# Fitting a minibinder to a DUF2442 domain

This site posed a problem of mixed chemistry: nonpolar side chains that gain from burial lay among charged ones that need water or a partner. The target was a DUF2442 domain-containing protein from the Terrabacteria group, possibly one domain of a longer chain, and the binder had 86 residues. All structures and binding effects described here were computed, and none was measured.

Target: MLQPKLVRVEAIFPLTLRLYYETGEVKLFGVTPYATGSWFGELKDEAYFKSVRLLPGGVGSEWNNGQDISPHELYERSVPA

Starting binder: MSKKEKVEEAFKLAKEELEEVFKEHPELRVSEKELKKAEREARKRIEKGESFYPYYEEGPYSPDPSKSRIALLLVKIVRELKKAQQ

This is the structural model for those sequences.
């Protein structure tokens, strides 16, 4: 199943994304279990974590250095806010 | 459906989504030649496994999860191509 488009993403302490979808759904995604290794471990820094931004067309989100989490994963593993 | 067929289906669906992105963001529209170049680059990144965390490549999932990954990659690559032209 295709996930709906993201229309907004916010960084929430601690290491949490608040995801706003075109359907009106608002969901929370815990990033902590994903913030491992040298590349994704940067996400543990809350100041860096705040750099998350929406990609054009709402196809996903990314952090400043280019880390992203699959848009399908964001939708399927997030919980209603 | 074979793994290769699932990947090709995912690319087809991702390109359809990319057309919707171009309608909303015409500044990102690229030529057909550039789009084929972006597709080749997306395939390289997928083979390296470096772009997405986590992903379902090995699961029983349909092309839809792969499509989302590919659409995201194509948007990022097209954006890079546009910046390189400035």
């Amino acid at each position: 199943m295709l996930q709906p488009k993201l229309v907004r993403v916010e960084a929430i302490f601690p290491l949490t994304l608040r995801l706003y979808y075109e359907t009106g759904e608002v969901k929370l995604f815990g990033v902590t279990p994903y913030a491992t290794g040298s590349w994704f471990g940067e996400l543990k820094d809350e100041a860096y974590f705040k750099s998350v931004r929406l990609l054009p067309g709402g196809v996903g989100s990314e952090w400043n250095n280019g880390q992203d989490i699959s848009p399908h994963e964001l939708y399927e593993r997030s919980v209603p806010a | 459906m074979s793994k290769k067929e699932k990947v090709e289906e995912a690319f087809k669906l991702a390109k359809e989504e990319l057309e919707e992105v171009f309608k909303e963001h015409p500044e990102l529209r690229v030529s057909e030649k550039e789009l084929k170049k972006a597709e080749r680059e997306a395939r390289k990144r997928i083979e390296k496994g470096e772009s997405f965390y986590p992903y379902y490549e090995e699961g029983p999932y349909s092309p839809d999860p792969s499509k989302s990954r590919i659409a995201l990659l194509l948007v990022k690559i097209v954006r890079e191509l546009k910046k390189a032209q400035q």

The target offered loops carrying Leu2, Leu55, Pro56 and Val59, the acids Glu62 and Asp68, and a helical stretch from Pro71 to Glu73. Each mutant was built on the baseline, the best design up to that point, and compared with it. All substitutions were in the binder, and residues belong to the binder unless marked as the target's.

## Helix 1, helix 3 and the loop residues

The first mutant was V21L+S66L. Val21, in helix 1, rested against target Pro56 and Gly57, while Ser66 in helix 3 had no stable partner. The mutant was inferior by the score and yielded no reliable model of the complex. Leucine may have been too long for the space beside that target loop, although S66L could also have been responsible.

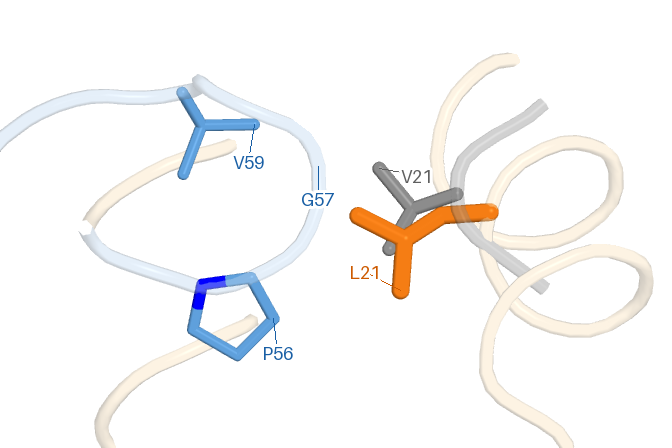
V21L beside target Pro56, Gly57 and Val59, with the old side chain gray, the new one orange and target residues blue. The close-ups each come from a single predicted structure, whose polar contacts are dashed; only those that persist from model to model count as bonds in the text.

In E50D+S51A+D64N, loop residue Glu50 had no lasting contact, Ser51 grazed target Asp68, and Asp64 in helix 3 lay against target Met1 and Leu2. The score was essentially unchanged, and the baseline was kept. None of the new residues held a contact, Leu72 left target Pro71, and Lys76 lost its salt bridge to target Glu62. These contacts were apparently dispensable in this setting.

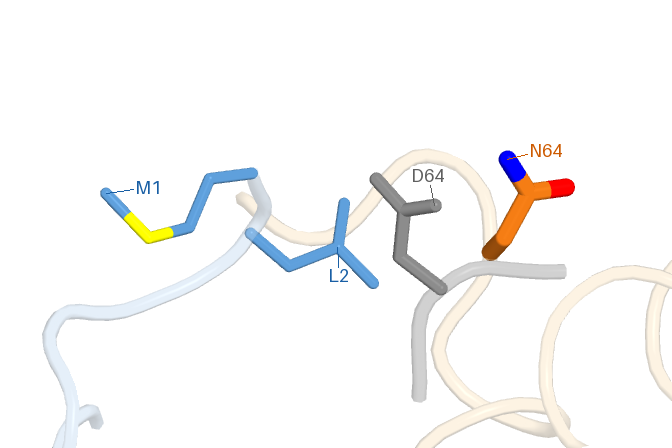
D64N near target Met1 and Leu2.

V21L+Y55E again replaced the valine on target Pro56 and Gly57, along with a loop tyrosine that had no regular partner. By the score it was far inferior, and its placement was uncertain. Two setbacks now shared Leu21, which suggested crowding there without proving it.

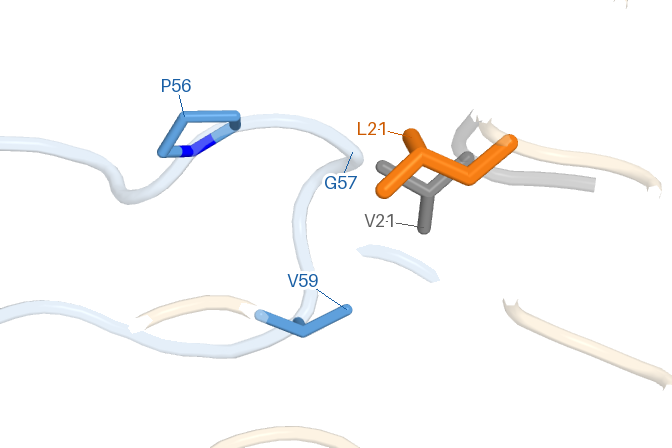
V21L, laid onto the baseline's pose, near target Pro56, Gly57 and Val59.

S62A+D64L+K76R lay wholly in helix 3. Ser62 was free of steady contacts, and Asp64 touched target Met1 and Leu2. Lys76 lay on target Leu55, formed salt bridges with target Glu62 and Asp68, and hydrogen-bonded to the backbone of target Gly66. The score marked this mutant as far inferior, with no dependable pose. Arginine keeps the charge, but its broad, flat tip may fit poorly where lysine's compact amine reached three partners.

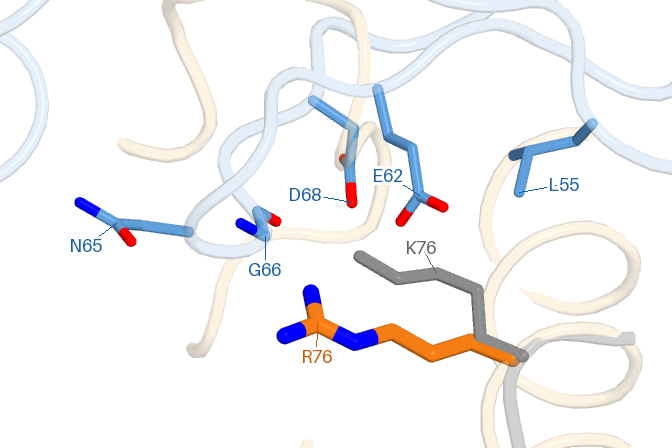
K76R, overlaid on the baseline's pose, among target Leu55, Glu62, Gly66 and Asp68.

D64L+K67I replaced two charged helix 3 residues, Asp64 on target Met1 and Leu2, and Lys67 on target Leu2. It proved far inferior by the score and could not be placed with confidence. Nonpolar neighbors evidently did not guarantee that any nonpolar side chain would fit, though neither substitution could be blamed alone.

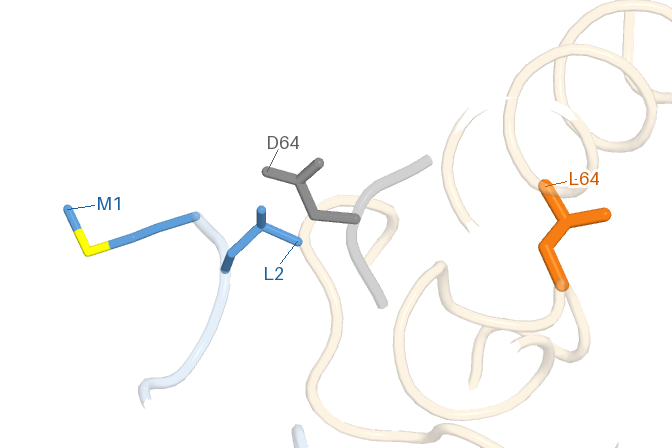
D64L, superimposed on the baseline's pose, beside target Met1 and Leu2.

E24D+A71P altered two glancing contacts, Glu24 of helix 1 with target Gly57 and Ala71 of helix 3 with target Val59. The result was inferior by the score, and no trustworthy complex emerged. Proline lacks the backbone NH that a helix needs, so it may have distorted the segment carrying Leu72, Val75 and Lys76.

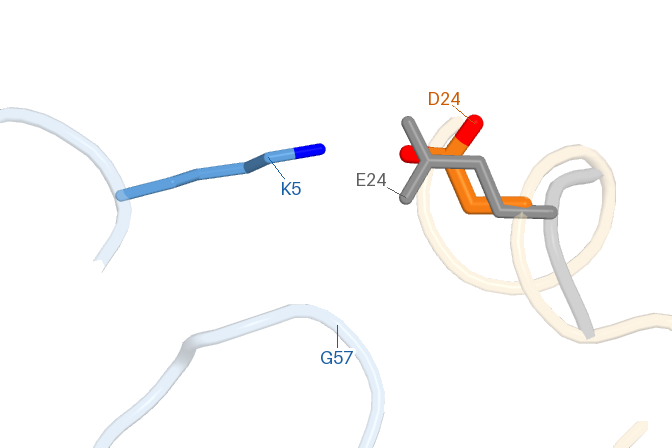
E24D, placed on the baseline's pose, near target Lys5 and Gly57.

V21W+P54Y introduced aromatic rings in place of Val21, on target Pro56 and Gly57, and loop residue Pro54, on target Tyr34. This pair was far inferior by the score, with no well-defined binding mode. Tryptophan may have crowded the target loop, and removing proline may have loosened the binder's own.

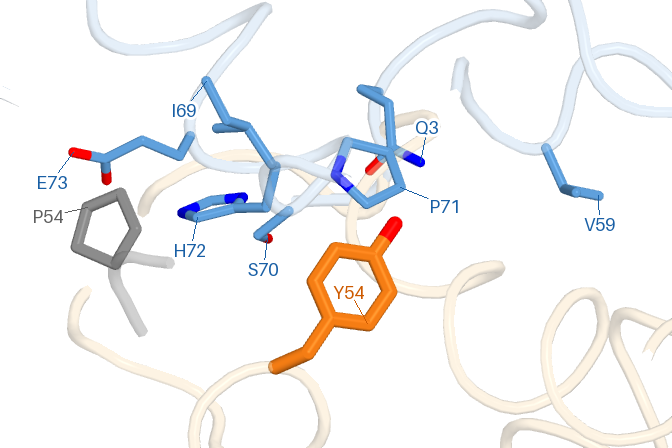
P54Y, laid onto the baseline's pose, with target Ser70, Pro71, His72 and Glu73.

## Around target Val59, Pro71 and His72

Y55E+P65Q+L72V changed the unpartnered Tyr55 and two helix 3 residues, Pro65 on target His72 and Leu72 on target Leu55, Asp68 and Pro71. It was superior by the score, and all three substitutions entered the baseline. Gln65 stayed against target His72 and added a hydrogen bond, which proline's side chain cannot make. Val72 traded target Asp68 for target Val59, gaining an entirely nonpolar set of partners. Either change could explain the gain, whereas Glu55 sat near the like charge of target Glu73. Elsewhere, Glu17 reached target Val59 and Lys76 lost its bridge to target Glu62.

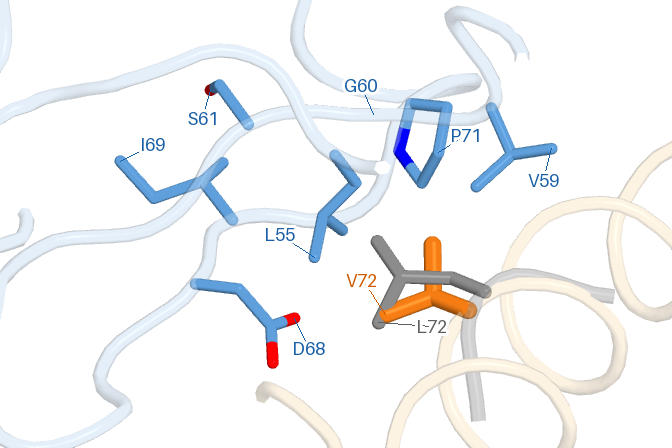
L72V among target Leu55, Val59, Asp68 and Pro71.

Next came E17Y+Y53N. Glu17 in helix 1 leaned on target Val59, and loop residue Tyr53 on target Asp68. The score judged it inferior. Tyr17 spread across target Leu2, Lys5 and Val59, while Asn53 met target Phe40 instead. Asp64 moved from target Leu2 to His72, and Gln65 hydrogen-bonded to target Glu73. Losing the ring at position 53 may have cost more than the new contacts repaid.

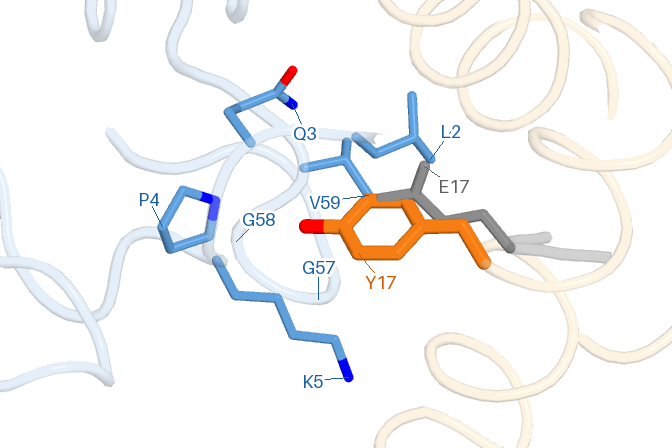
E17Y with target Leu2, Lys5 and Val59.

E17D+D64P+R79N touched three places: Glu17 on target Val59, Asp64 on target Leu2, and Arg79 in helix 3, which paired with target Glu62 despite the nearby positive charge of target Arg53. The mutant came out far inferior by the score, its pose unresolved. Asparagine could not preserve that salt bridge, and aspartate offered less reach than glutamate, so several causes were plausible.

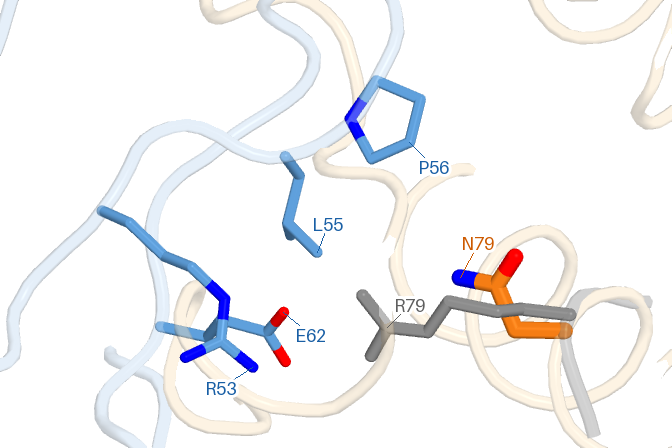
R79N, overlaid on the baseline's pose, near target Arg53 and Glu62.

V72L+L73D restored leucine where valine met target Leu55, Val59 and Pro71, and replaced Leu73, which had no steady contact with the target. It was far inferior by the score and gave no credible pose. Leu72 had been compatible with the starting complex, so suspicion fell on Asp73, a poor helix former whose charge may have disrupted the binder's own packing.

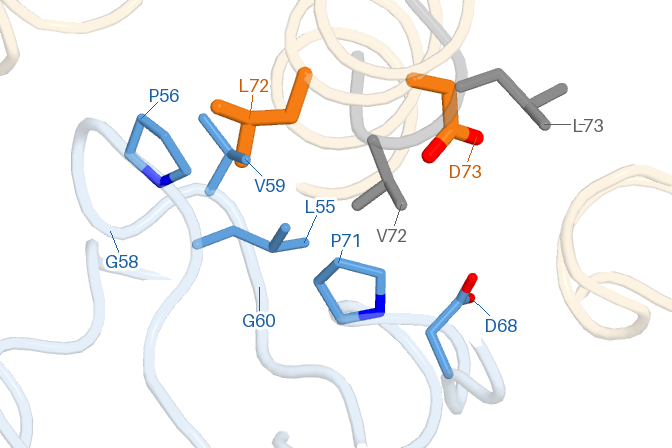
V72L+L73D, placed on the baseline's pose, facing target Leu55, Val59 and Pro71.

E17W+E20Q removed two helix 1 charges, Glu17 on target Val59 and Glu20 at the fringe of target Lys5. The outcome was inferior by the score. Trp17 covered target Leu2, Gln3 and Val59, and Gln20 had no partner. The binder shifted: His25 settled against target Gly57, but both it and Val21 left target Pro56, and Asp64 left target Leu2. The large ring may have won its contacts by displacing others.

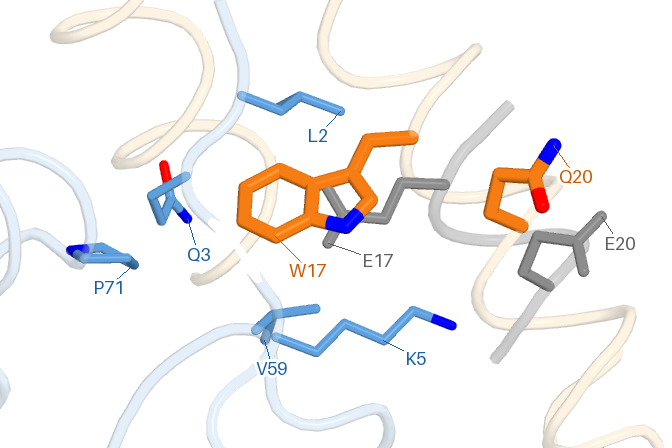
E17W+E20Q near target Leu2, Gln3, Lys5 and Val59.

## The target loops from Pro56 to Asp68

V21F+S51L enlarged Val21, on target Pro56 and Gly57, and Ser51, which only brushed target Asp68. By the score the mutant was far inferior, and its position could not be established. Leucine, tryptophan and phenylalanine at position 21 had now all accompanied losses, consistent with limited room, although none was tried alone.

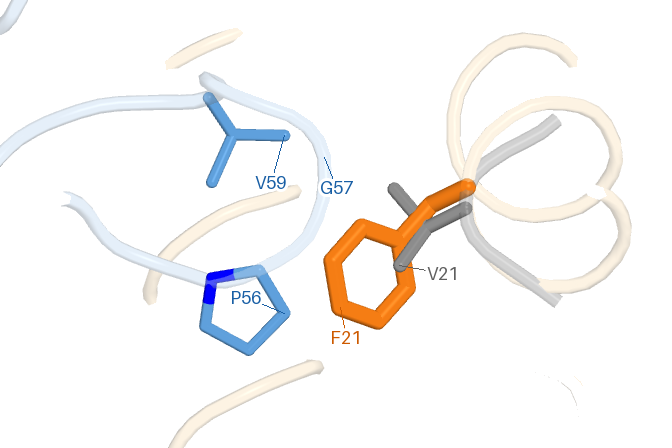
V21F, superimposed on the baseline's pose, beside target Pro56, Gly57 and Val59.

Y53I+K76R changed two partners of target Asp68. Tyr53 lay against it, while Lys76 formed a salt bridge with it and a hydrogen bond to the backbone of target Gly66. The score rated the pair far inferior, and the modelled complex was unreliable. Both positions had figured in earlier setbacks, hinting that this patch was particular about shape.

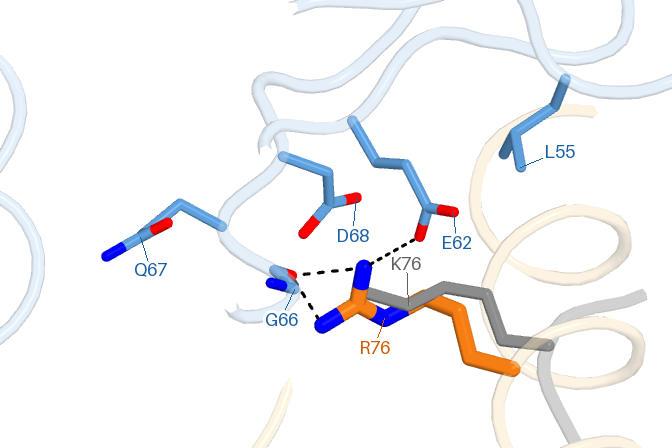
K76R near target Glu62, Gly66 and Asp68.

In E17Y+A71L, Glu17 had rested on target Val59 and Ala71 had no persistent contact. This mutant was superior by the score, and both substitutions were carried forward. Leu71 now pressed against target Val59, while Tyr17 only skimmed target Met1. Leucine favors helices and supplies nonpolar surface, so it seemed the likelier contributor, particularly as Tyr17 had also appeared in an inferior mutant.

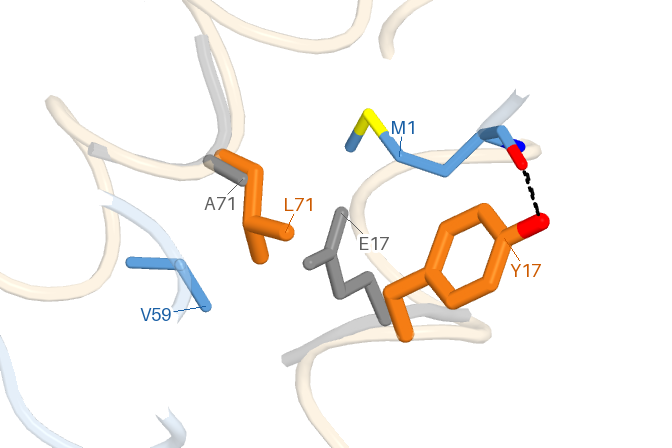
E17Y+A71L with target Met1 and Val59.

S62A+K76R replaced Ser62, in faint contact with target His72, and Lys76, which lay on target Leu55, bridged to target Asp68 and bonded to target Gly66. It was inferior by the score. Ala62 touched nothing steadily. Arg76 bridged both target acids and kept the backbone bond, but left target Leu55. Elsewhere, Gln65 came off target His72 and Ser68 switched its hydrogen bond from target Gln3 to Ser70, while Glu55 met target Phe40 and Tyr61 met target Arg77. The extra salt bridge may not have compensated for this rearrangement.

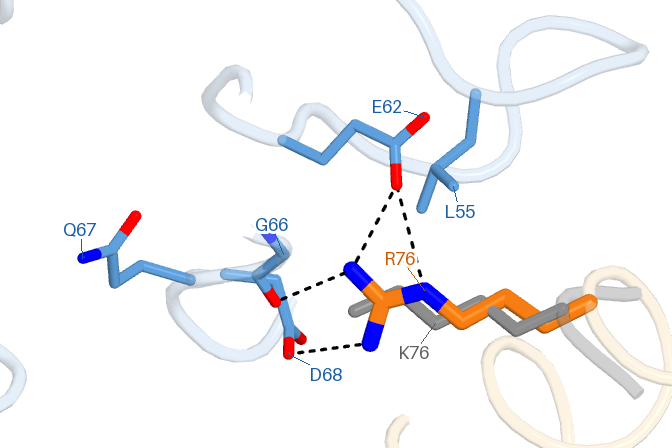
K76R among target Leu55, Glu62, Gly66 and Asp68.

## The target's N-terminus and His72

D64P+K67V replaced Asp64, which lightly touched target Met1, Leu2 and His72, and Lys67, which just reached target Met1. The score found it superior, and both substitutions joined the baseline. Pro64 kept the same light contacts, while Val67 settled on target Leu2, a sensible nonpolar pairing. Proline is better tolerated near the start of a helix than in its middle. Yet Pro64, and the similar isoleucine at 67, had each appeared in far inferior mutants, so the gain probably depended on the surrounding sequence.

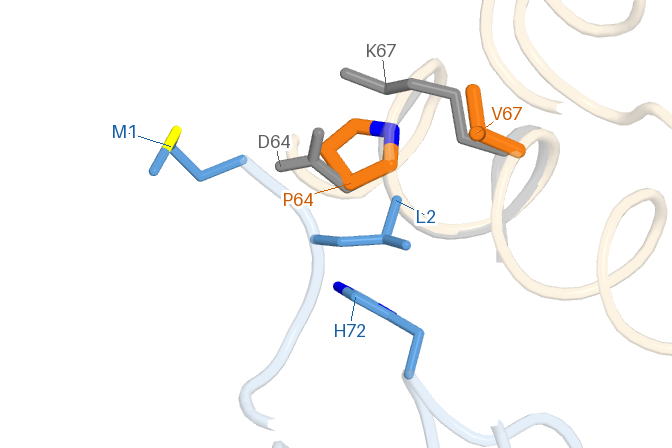
D64P+K67V beside target Met1, Leu2 and His72.

P64R+Q65L+R79M changed Pro64, still grazing target Met1, Leu2 and His72, Gln65 on target His72, and Arg79, paired with target Glu62 near Arg53. The mutant was inferior by the score. Arg64 engaged all three neighbors more fully and hydrogen-bonded to target His72, against which Leu65 also lay. Met79 moved onto target Pro56, Val75 reached target Val59, and Ser68 left target Pro71. Losing the salt bridge at position 79 may have outweighed the additions, but the contacts did not settle the matter.

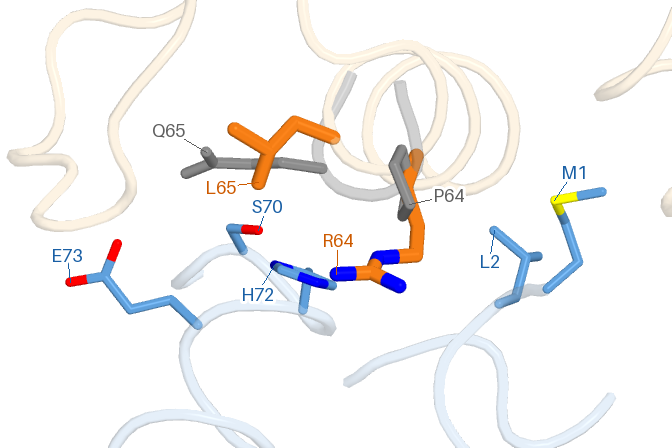
P64R+Q65L near target Met1, Leu2 and His72.

## What this target wants

The best design carried E17Y+Y55E+D64P+P65Q+K67V+A71L+L72V. It was far superior to the start by the score, with a confidently predicted interface.

Final binder: MSKKEKVEEAFKLAKEYLEEVFKEHPELRVSEKELKKAEREARKRIEKGESFYPEYEEGPYSPPQSVSRILVLLVKIVRELKKAQQ

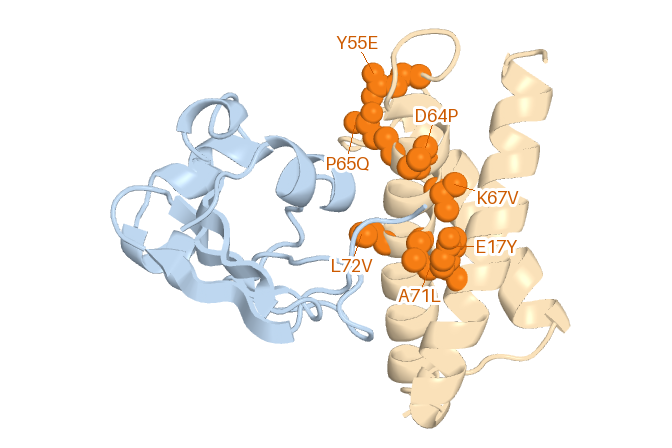
The final complex, with the target pale blue, the binder pale orange and side chains that differ from the start as orange spheres.

The predictions favored a nonpolar center on helix 3: Leu71 on target Val59, the compact Val72 among target Leu55, Val59 and Pro71, and Val75 on target Pro56. His25 and Leu28 also covered target Pro56, with His25 bonding to the backbone of target Gly57. Val67 and Tyr17 supplied nonpolar surface for target Leu2.

Around that center, the models favored polar residues: Gln65 against target His72, Ser68 on target Pro71, and Arg69 on target Ser70. Charges were complementary, with Lys76 reaching target Asp68 and the Gly66 backbone, Arg79 pairing with target Glu62, and Glu24 with target Lys5.

The predictions disfavored side chains larger than valine at 21, tryptophan at 17, arginine at 76, leucine at 64, proline at 71, aspartate at 73, and replacing Tyr53 or Arg79. Because substitutions always came in groups, each of these preferences remains an inference.